Mutations in an antibody Fv against a helix-turn-helix DNA binding domain protein

The target is a helix-turn-helix DNA binding domain protein from Gracegardnervirinae, possibly a single domain of it: MDTIEQILELRDKRRPPVADELQEIDDEIAKLVRKALEVDGYSAIELARRLGITRSRVYQLRDRAR

The starting Fv, numbered sequentially along its heavy chain (HC) and light chain (LC), is: VH: QVQLQESGPGLVKPSETLSLTCTVSGGSVSSDGSNWGWIRQPPGKGLEWIGSIEHTGHTHYNPSLKSRVTISVDTSKNQFSLKMNSMTAADTAVYYCARQGDPDDDSDSRFSSEYFEYWGQGTLVTVSS VL: QSALTQPPSVSGAPGQRVAISCTGSSANIGGGYYVHWYQQLPRTAPKLLIYGNSKRPSGVPDRFSGSQSGTSASLVITGLQPEDEADYFCQSYDSSLSEEVFGTGTKVTVL

The two are predicted to dock like this:
């Protein structure tokens, strides 16, 4: 399963009643976005379009990862 | 402030290749997250996006022009360039370079649409025998 | 046929309100893609006026406002001034064309 598919699966699993699980999912999404850009070599514009978000949001997620 | 300036020939013969260069000052063509575009406007008419290049070298082209367009970057000169093959009279236009941006948004419900934040002054290219 | 359609012209007296429509489709504005607006004074490059449907860049007066609803967007100019006489273009992304698209343009005349 490619990196974008992994991100989409985690977004589908988000459940508001459990804050700790939500934080862990959000942290993993940020790491996968960073991997998609920096290791897998995706275009930020193309990634934004496939994820249904803005390019600015893609960079926000990248920079959130530690 | 980022400033942009187009340079290149103002007259091109039919079937020849247009070559334009955009010199960037007040910022780096390779700055993180940057995206650089070309737009044209036939005299007295509307605007048409030609394509863009991201700081990473990824290019995006208007599909109607893609077969004859190449956009590239020269980081050592802080420039990006447009080449367009097989020019015709229909390609006569003012050509602009621009820095592209995208709205800052933490929502997961909006799709990317690039805006053109800073524009060069434009250069008229006439295609005539 | 253009992906984003604008009226060819609108006019108003100084101090009045004018509105410019930008009519798109489900492939662009209606698909959730942001709308941006540009002002083009005679013989000059376009200037970004509104981005992200409704945000103003620094230096753009608050008498310029933008909004989006459904498949359309609107630019409103209140307190119309002589220097607002220009061409105005909307712009968005069109997913069916896979390109950034500009509206047909609207000439604003100040009477």
């Amino acid at each position: 399963m490619d990196t974008i598919e992994q991100i989409l699966e985690l977004r589908d699993k988000r459940r508001p009643p459990v804050a700790d699980e939500l934080q862990e999912i959000d942290d993993e999404i940020a790491k996968l976005v960073r991997k998609a850009l920096e290791v897998d070599g995706y275009s930020a514009i193309e990634l934004a379009r496939r994820l249904g978000i803005t390019r600015s949001r893609v960079y926000q997620l990248r920079d959130r990862a530690r | 402030q980022v400033q942009l300036q187009e340079s290149g020939p103002g007259l091109v013969k039919p079937s020849e290749t247009l070559s334009l260069t955009c010199t960037v000052s007040g910022g780096s063509v390779s700055s993180d997250g940057s995206n650089w575009g070309w737009i044209r406007q036939p005299p007295g008419k509307g605007l048409e996006w030609i394509g863009s290049i991201e700081h990473t070298g990824h290019t995006h082209y208007n599909p109607s022009l893609k077969s004859r367009v190449t956009i590239s970057v020269d980081t050592s000169k802080n420039q990006f360039s447009l080449k367009m093959n097989s020019m015709t009279a229909a390609d006569t236009a003012v050509y602009y370079c621009a820095r592209q941006g995208d709205p800052d948004d933490d929502s997961d419900s909006r799709f990317s649409s690039e805006y053109f934040e800073y524009w060069g002054q434009g250069t008229l290219v006439t295609v005539s025998s | 046929q253009s992906a984003l359609t604008q009226p060819p012209s609108v006019s108003g007296a100084p101090g009045q309100r004018v509105a410019i429509s930008c009519t798109g489709s489900s492939a662009n504005i209606g698909g959730g893609y942001y709308v941006h607006w540009y002002q083009q004074l005679p013989r000059t490059a376009p200037k970004l006026l509104i981005y992200g449907n409704s945000k103003r860049p620094s230096g753009v007066p608050d008498r310029f406002s933008g909004s989006q609803s459904g498949t359309s967007a609107s630019l409103v100019i209140t307190g119309l001034q002589p220097e607002d006489e220009a061409d105005y273009f909307c712009q968005s992304y069109d997913s069916s064309l896979s390109e950034e698209v500009f509206g047909t343009g609207t000439k604003v005349t100040v009477l």

All structures and binding outcomes here are computed predictions, not measurements.

In round 1, HC S107E ranks about level with the starting Fv, which remains the parent sequence, the best design so far. Neither side chain at this CDR-H3 position makes steady contact with the target.

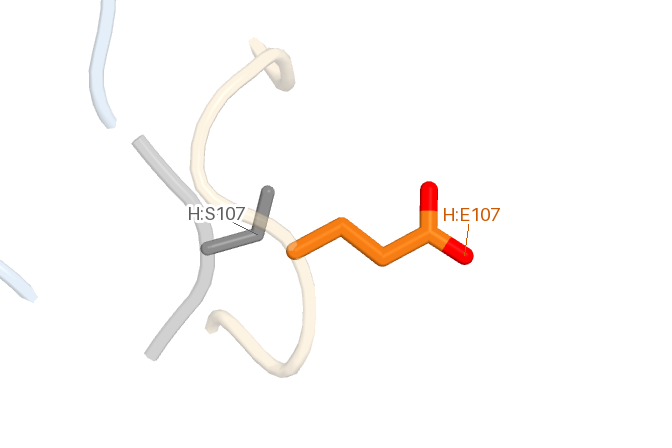
HC S107E, with the old side chain gray and the new one orange; target residues, blue in close-ups, are too distant to appear here. Each close-up shows one of several predicted models, with close polar atoms joined by dashes; the description keeps to bonds found in a majority of the models.

Round 2 tests HC N35L + HC H58K + HC D108E, which leaves the ranking essentially unchanged and is not kept. In CDR-H1, leucine extends the packing on target R55 to I45. In CDR-H2, lysine preserves the histidine's contacts with target G41 and S43. In CDR-H3, glutamate still rests against target I53 but loses the salt bridge to R57. Gains and losses may cancel.

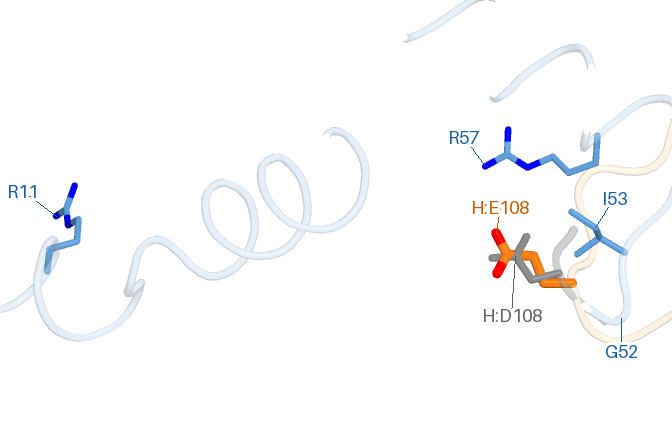
HC D108E with target R11, G52, I53 and R57.

In round 3, HC G33R comes out ahead in the prediction and becomes the parent sequence. This CDR-H1 position keeps its backbone hydrogen bond to target R55, while the new side chain packs against Y59 and forms a salt bridge with D63 on the same helix. These additions apparently outweigh the nearby positive charge of target R62.

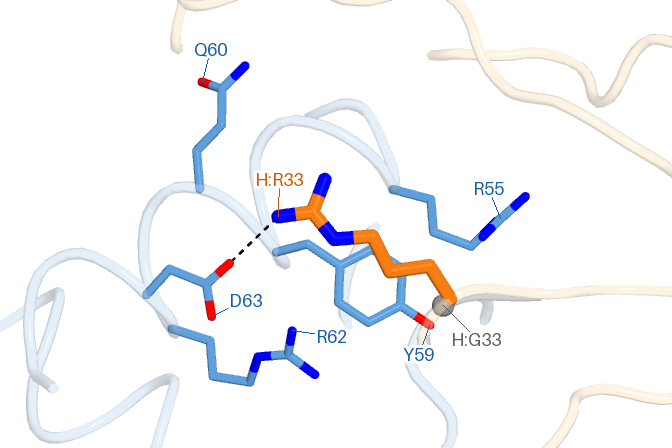
HC G33R with target R55, Y59, Q60, R62 and D63.

HC S109E, in round 4, roughly ties with the parent sequence and is set aside. The CDR-H3 serine only grazes target G52, and the glutamate finds no steady partner.

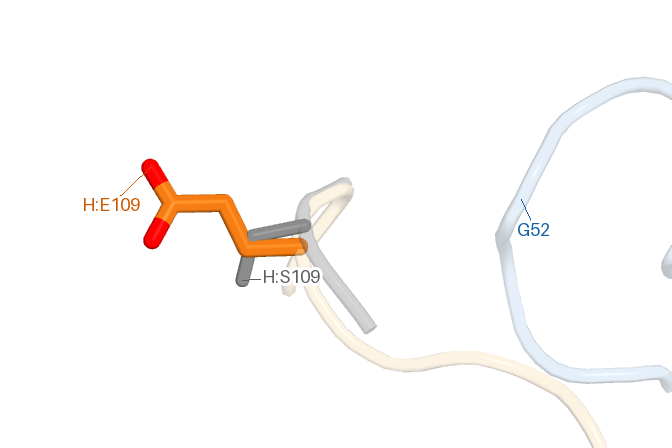
HC S109E with target G52.

Round 5 combines HC D102W + HC D108Y + LC Y93E and ranks far worse. In the parent sequence, HC D102 hydrogen-bonds to the backbone of target R55 and S56, HC D108 pairs with target R57, and LC Y93 in CDR-L3 lies against target R49. The variant cannot be placed reliably, so it is only an inference that bulky aromatics fit poorly where aspartates met this basic surface.

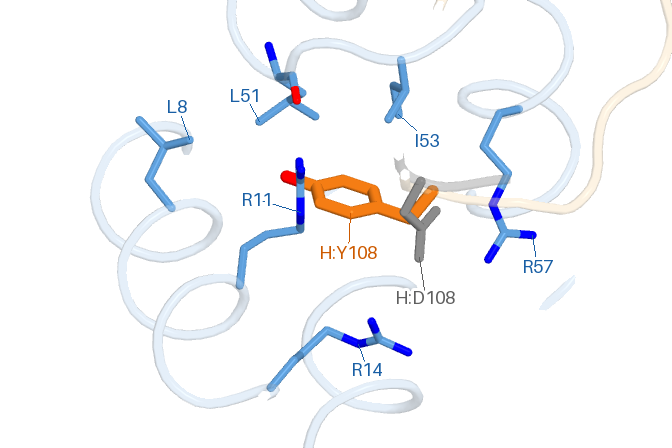
HC D108Y, overlaid on the parent sequence's pose, with target L8, R11, R14, L51, I53 and R57.

In round 6, HC H60Y + HC D104H + HC D105N falls far behind. The original HC H60, in CDR-H2, hydrogen-bonds to target S43 and packs against I45 and E46. HC D104 hydrogen-bonds to target Q60, while HC D105 makes only glancing contacts. The variant has no dependable modeled pose, and the loss cannot be assigned to one mutation.

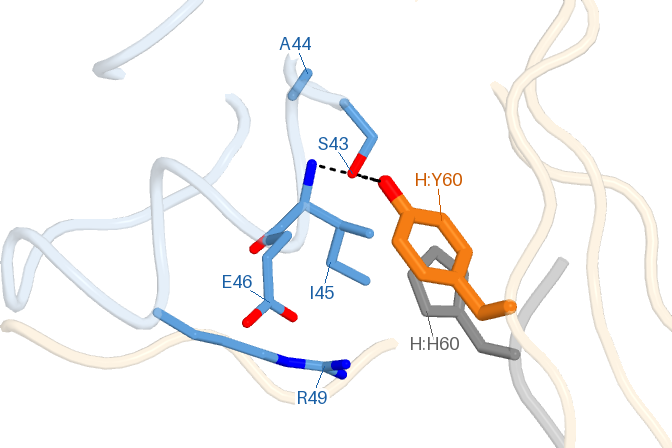
HC H60Y with target S43, A44, I45, E46 and R49.

Round 7 introduces HC P103W + HC F111Y + HC S112K, which ranks worse. Before mutation, these CDR-H3 residues respectively supply a backbone hydrogen bond to target S56, packing against G52 and packing against T54. All the replacements are larger and might crowd the interface, but the new pose is too uncertain to show this.

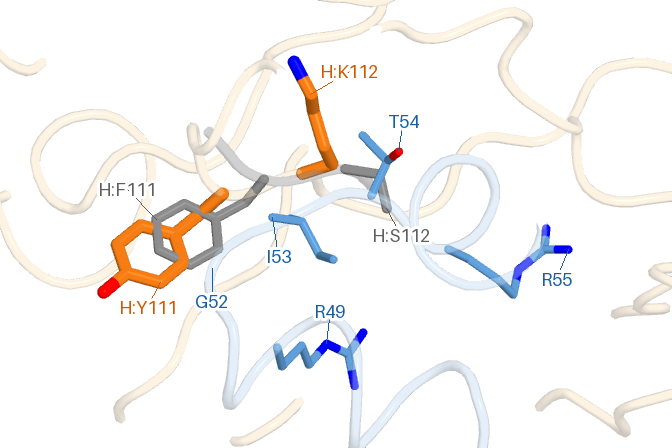
HC F111Y + HC S112K with target R49, G52, I53, T54 and R55.

With HC D104N in round 8, the ranking holds about steady and the parent sequence stays. Asparagine retains the hydrogen bond to target Q60, suggesting that this contact does not require a negative charge.

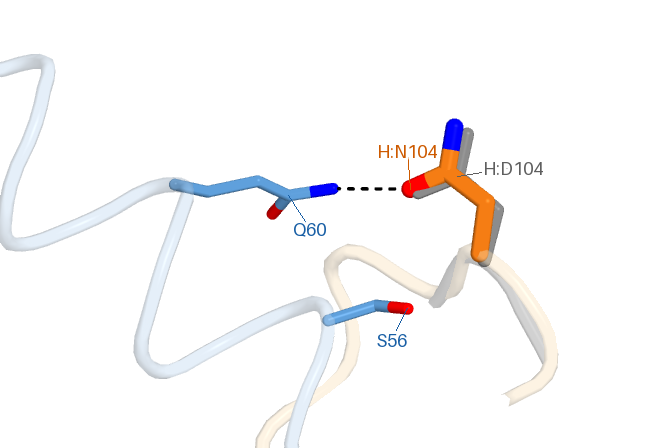
HC D104N with target S56 and Q60.

In round 9, HC D32Y comes out behind in the prediction. The CDR-H1 aspartate forms a salt bridge with target R62, which a neutral tyrosine cannot reproduce. Losing that pairing is a plausible cause, although the variant's placement is unresolved.

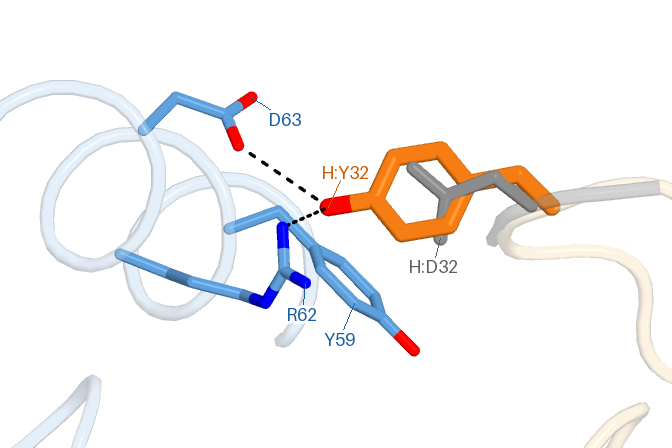
HC D32Y with target Y59, R62 and D63.

Round 10 pairs HC R33N + HC D104E and ranks worse. Asparagine keeps the contacts with target R55 and Y59 and hydrogen-bonds to R62, but gives up the salt bridge to D63. The longer glutamate loses the hydrogen bond to target Q60 and merely brushes S56. Either loss could contribute, and removing the like charge beside target R62 evidently does not compensate.

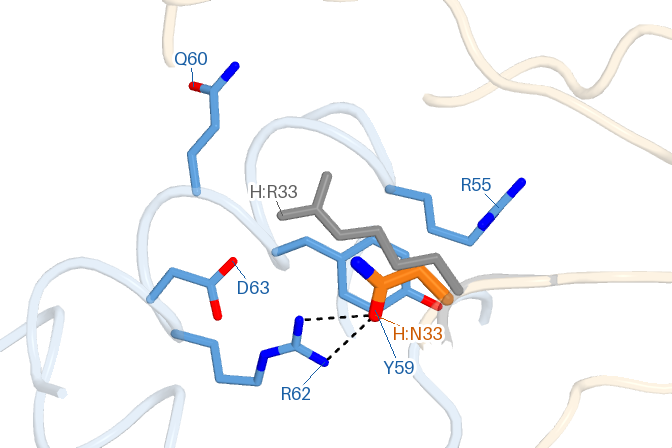
HC R33N with target R55, Y59, Q60, R62 and D63.

In round 11, HC F111P + HC S112N ranks far better and joins HC G33R in the parent sequence. Phenylalanine's packing against target G52 gives way to light proline contacts along G52, I53 and T54. Where serine packed only against target T54, asparagine also reaches A48 and R55, hydrogen-bonds to the R55 backbone and makes a main-chain hydrogen bond with I53.

Elsewhere, HC D102 gains a salt bridge to target R55 and LC Y93 a hydrogen bond to target R49, while HC P103 loses its backbone bond to target S56. Proline restricts the backbone and may help seat asparagine against the target's loop, but neither mutation is tested alone.

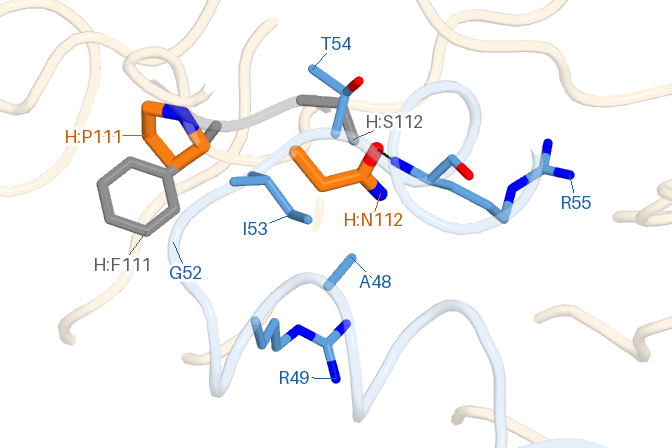
HC F111P + HC S112N with target A48, R49, G52, I53, T54 and R55.

HC R33I + HC D104G + HC D106L, in round 12, comes out far behind. Isoleucine retains the backbone bond to target R55 but loses Y59 and D63, and the salt bridge between HC D102 and target R55 also disappears. HC position 104 is marginal to the interface before and after. Leucine adds packing on target S56 and Q60 and a backbone bond to R57, apparently too little to offset the lost charge pairs.

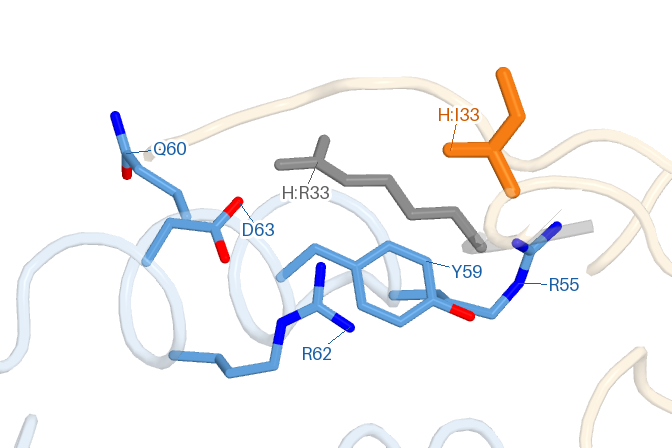
HC R33I with target R55, Y59, Q60, R62 and D63.

Round 13 tests HC R33G + HC H60Y + LC P57A, and the variant ranks worse. Returning to glycine removes the contacts with target Y59 and D63. Tyrosine still packs against target I45 but lacks the histidine's hydrogen bond to S43. LC position 57, in CDR-L2, has no steady contact in either form, so the HC mutations are the likelier causes.

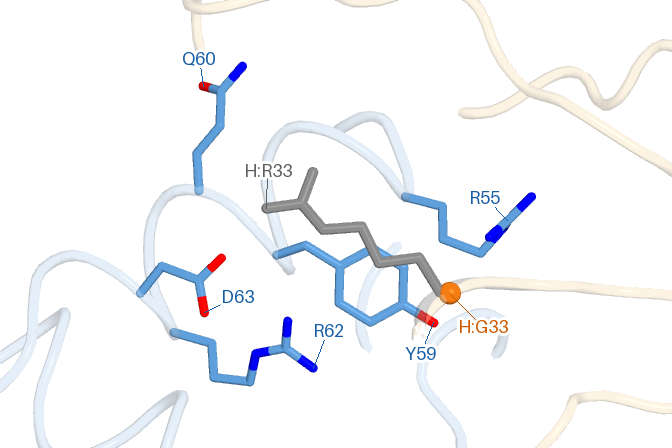
HC R33G with target R55, Y59, Q60, R62 and D63.

In round 14, LC Y93D alone ranks far worse. Tyrosine both packs against and hydrogen-bonds to target R49. Aspartate offers a complementary charge but may lack the ring's reach and surface; no trustworthy pose is available to confirm this.

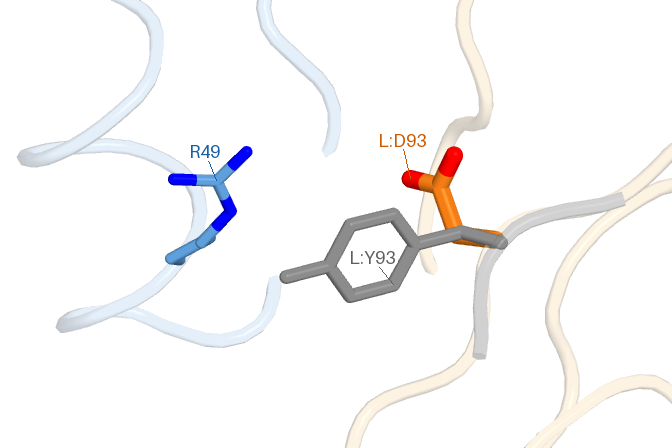
LC Y93D, overlaid on the parent sequence's pose, with target R49.

HC D32I puts the round 15 variant far behind in the prediction. The salt bridge to target R62 is reduced to a faint touch, and new contacts from HC E54 and HC E114 to target I45 do not make up the difference. Together with round 9, this suggests that the position needs its negative charge.

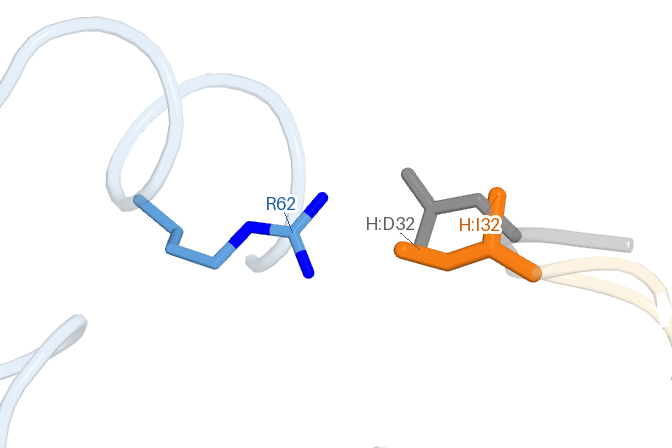
HC D32I with target R62.

In round 16, HC R33G + HC H58N ranks worse. Glycine again forfeits target Y59 and D63, while asparagine stays against target S43 but loses the hydrogen bond to the G41 backbone. The two effects cannot be separated.

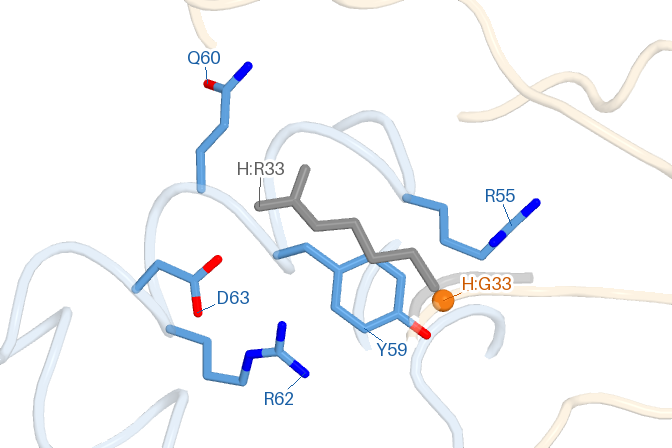
HC R33G with target R55, Y59, Q60, R62 and D63.

Round 17 makes HC D32L + HC D102L, which comes out far behind. The aspartates form salt bridges with target R62 and R55 respectively, and HC D102 also hydrogen-bonds to target S56. Leucine side chains can make neither kind of bond, a likely explanation even though the variant has no reliable pose.

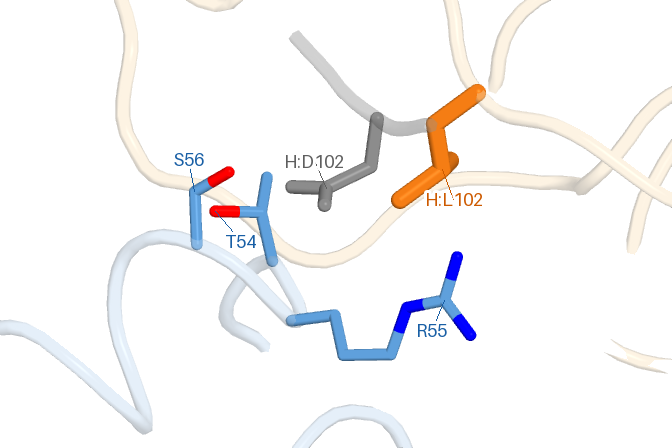
HC D102L with target T54, R55 and S56.

In round 18, HC N35L + HC S109E + LC K55N ranks better and is carried forward. Leucine packs against target I45 and R55, which the asparagine only skims in the parent sequence. The other two positions lack steady target contacts before and after. Added nonpolar packing is the most visible explanation, but HC N35L is never isolated, and it brings no net gain in the round 2 combination.

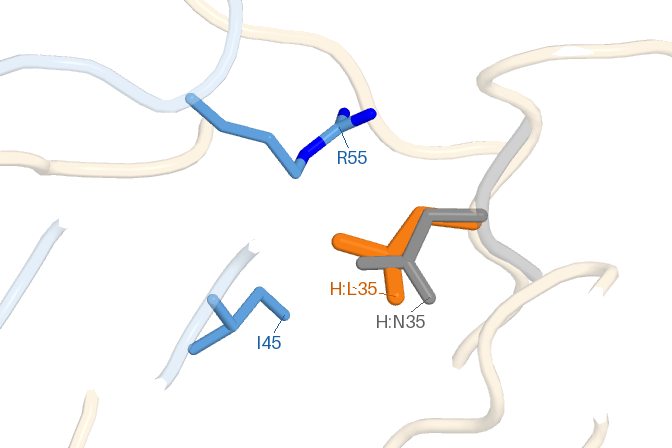
HC N35L with target I45 and R55.

The best design overall carries HC G33R + HC N35L + HC S109E + HC F111P + HC S112N + LC K55N. It ranks far better than the starting Fv in predicted binding, and its interface is modeled with moderate confidence.

Its sequence is: VH: QVQLQESGPGLVKPSETLSLTCTVSGGSVSSDRSLWGWIRQPPGKGLEWIGSIEHTGHTHYNPSLKSRVTISVDTSKNQFSLKMNSMTAADTAVYYCARQGDPDDDSDERPNSEYFEYWGQGTLVTVSS VL: QSALTQPPSVSGAPGQRVAISCTGSSANIGGGYYVHWYQQLPRTAPKLLIYGNSNRPSGVPDRFSGSQSGTSASLVITGLQPEDEADYFCQSYDSSLSEEVFGTGTKVTVL

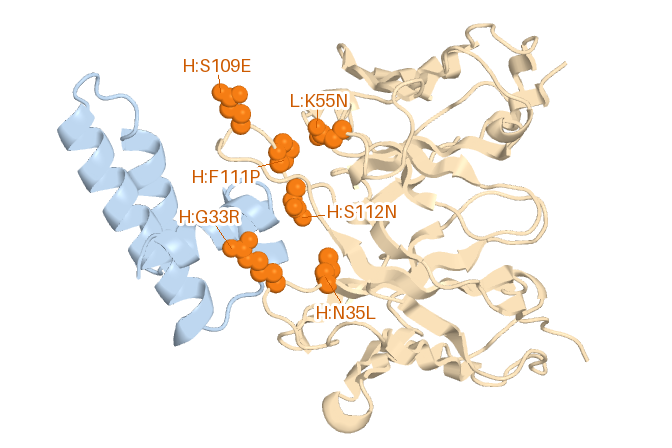
The final complex, with the target pale blue, the binder pale orange and side chains that differ from the start as orange spheres.

Against this target, the predictions favor acidic side chains facing the arginines of one helix: HC D32 at target R62, HC D102 and the untested HC E114 at target R55, and, less decisively, HC D108 at target R57. They favor arginine at HC 33 to reach target Y59 and D63, the HC P111 and HC N112 pair along the target loop from G52 to T54, and tyrosine at LC 93 beside target R49. Around target G41 to I45, they support keeping the hydrogen bonds of HC E54, HC H58 and HC H60, and possibly placing leucine at HC 35. They disfavor hydrophobic replacements for HC D32 or HC D102, an acid at LC 93, and combinations that remove HC R33 or put tyrosine at HC 60.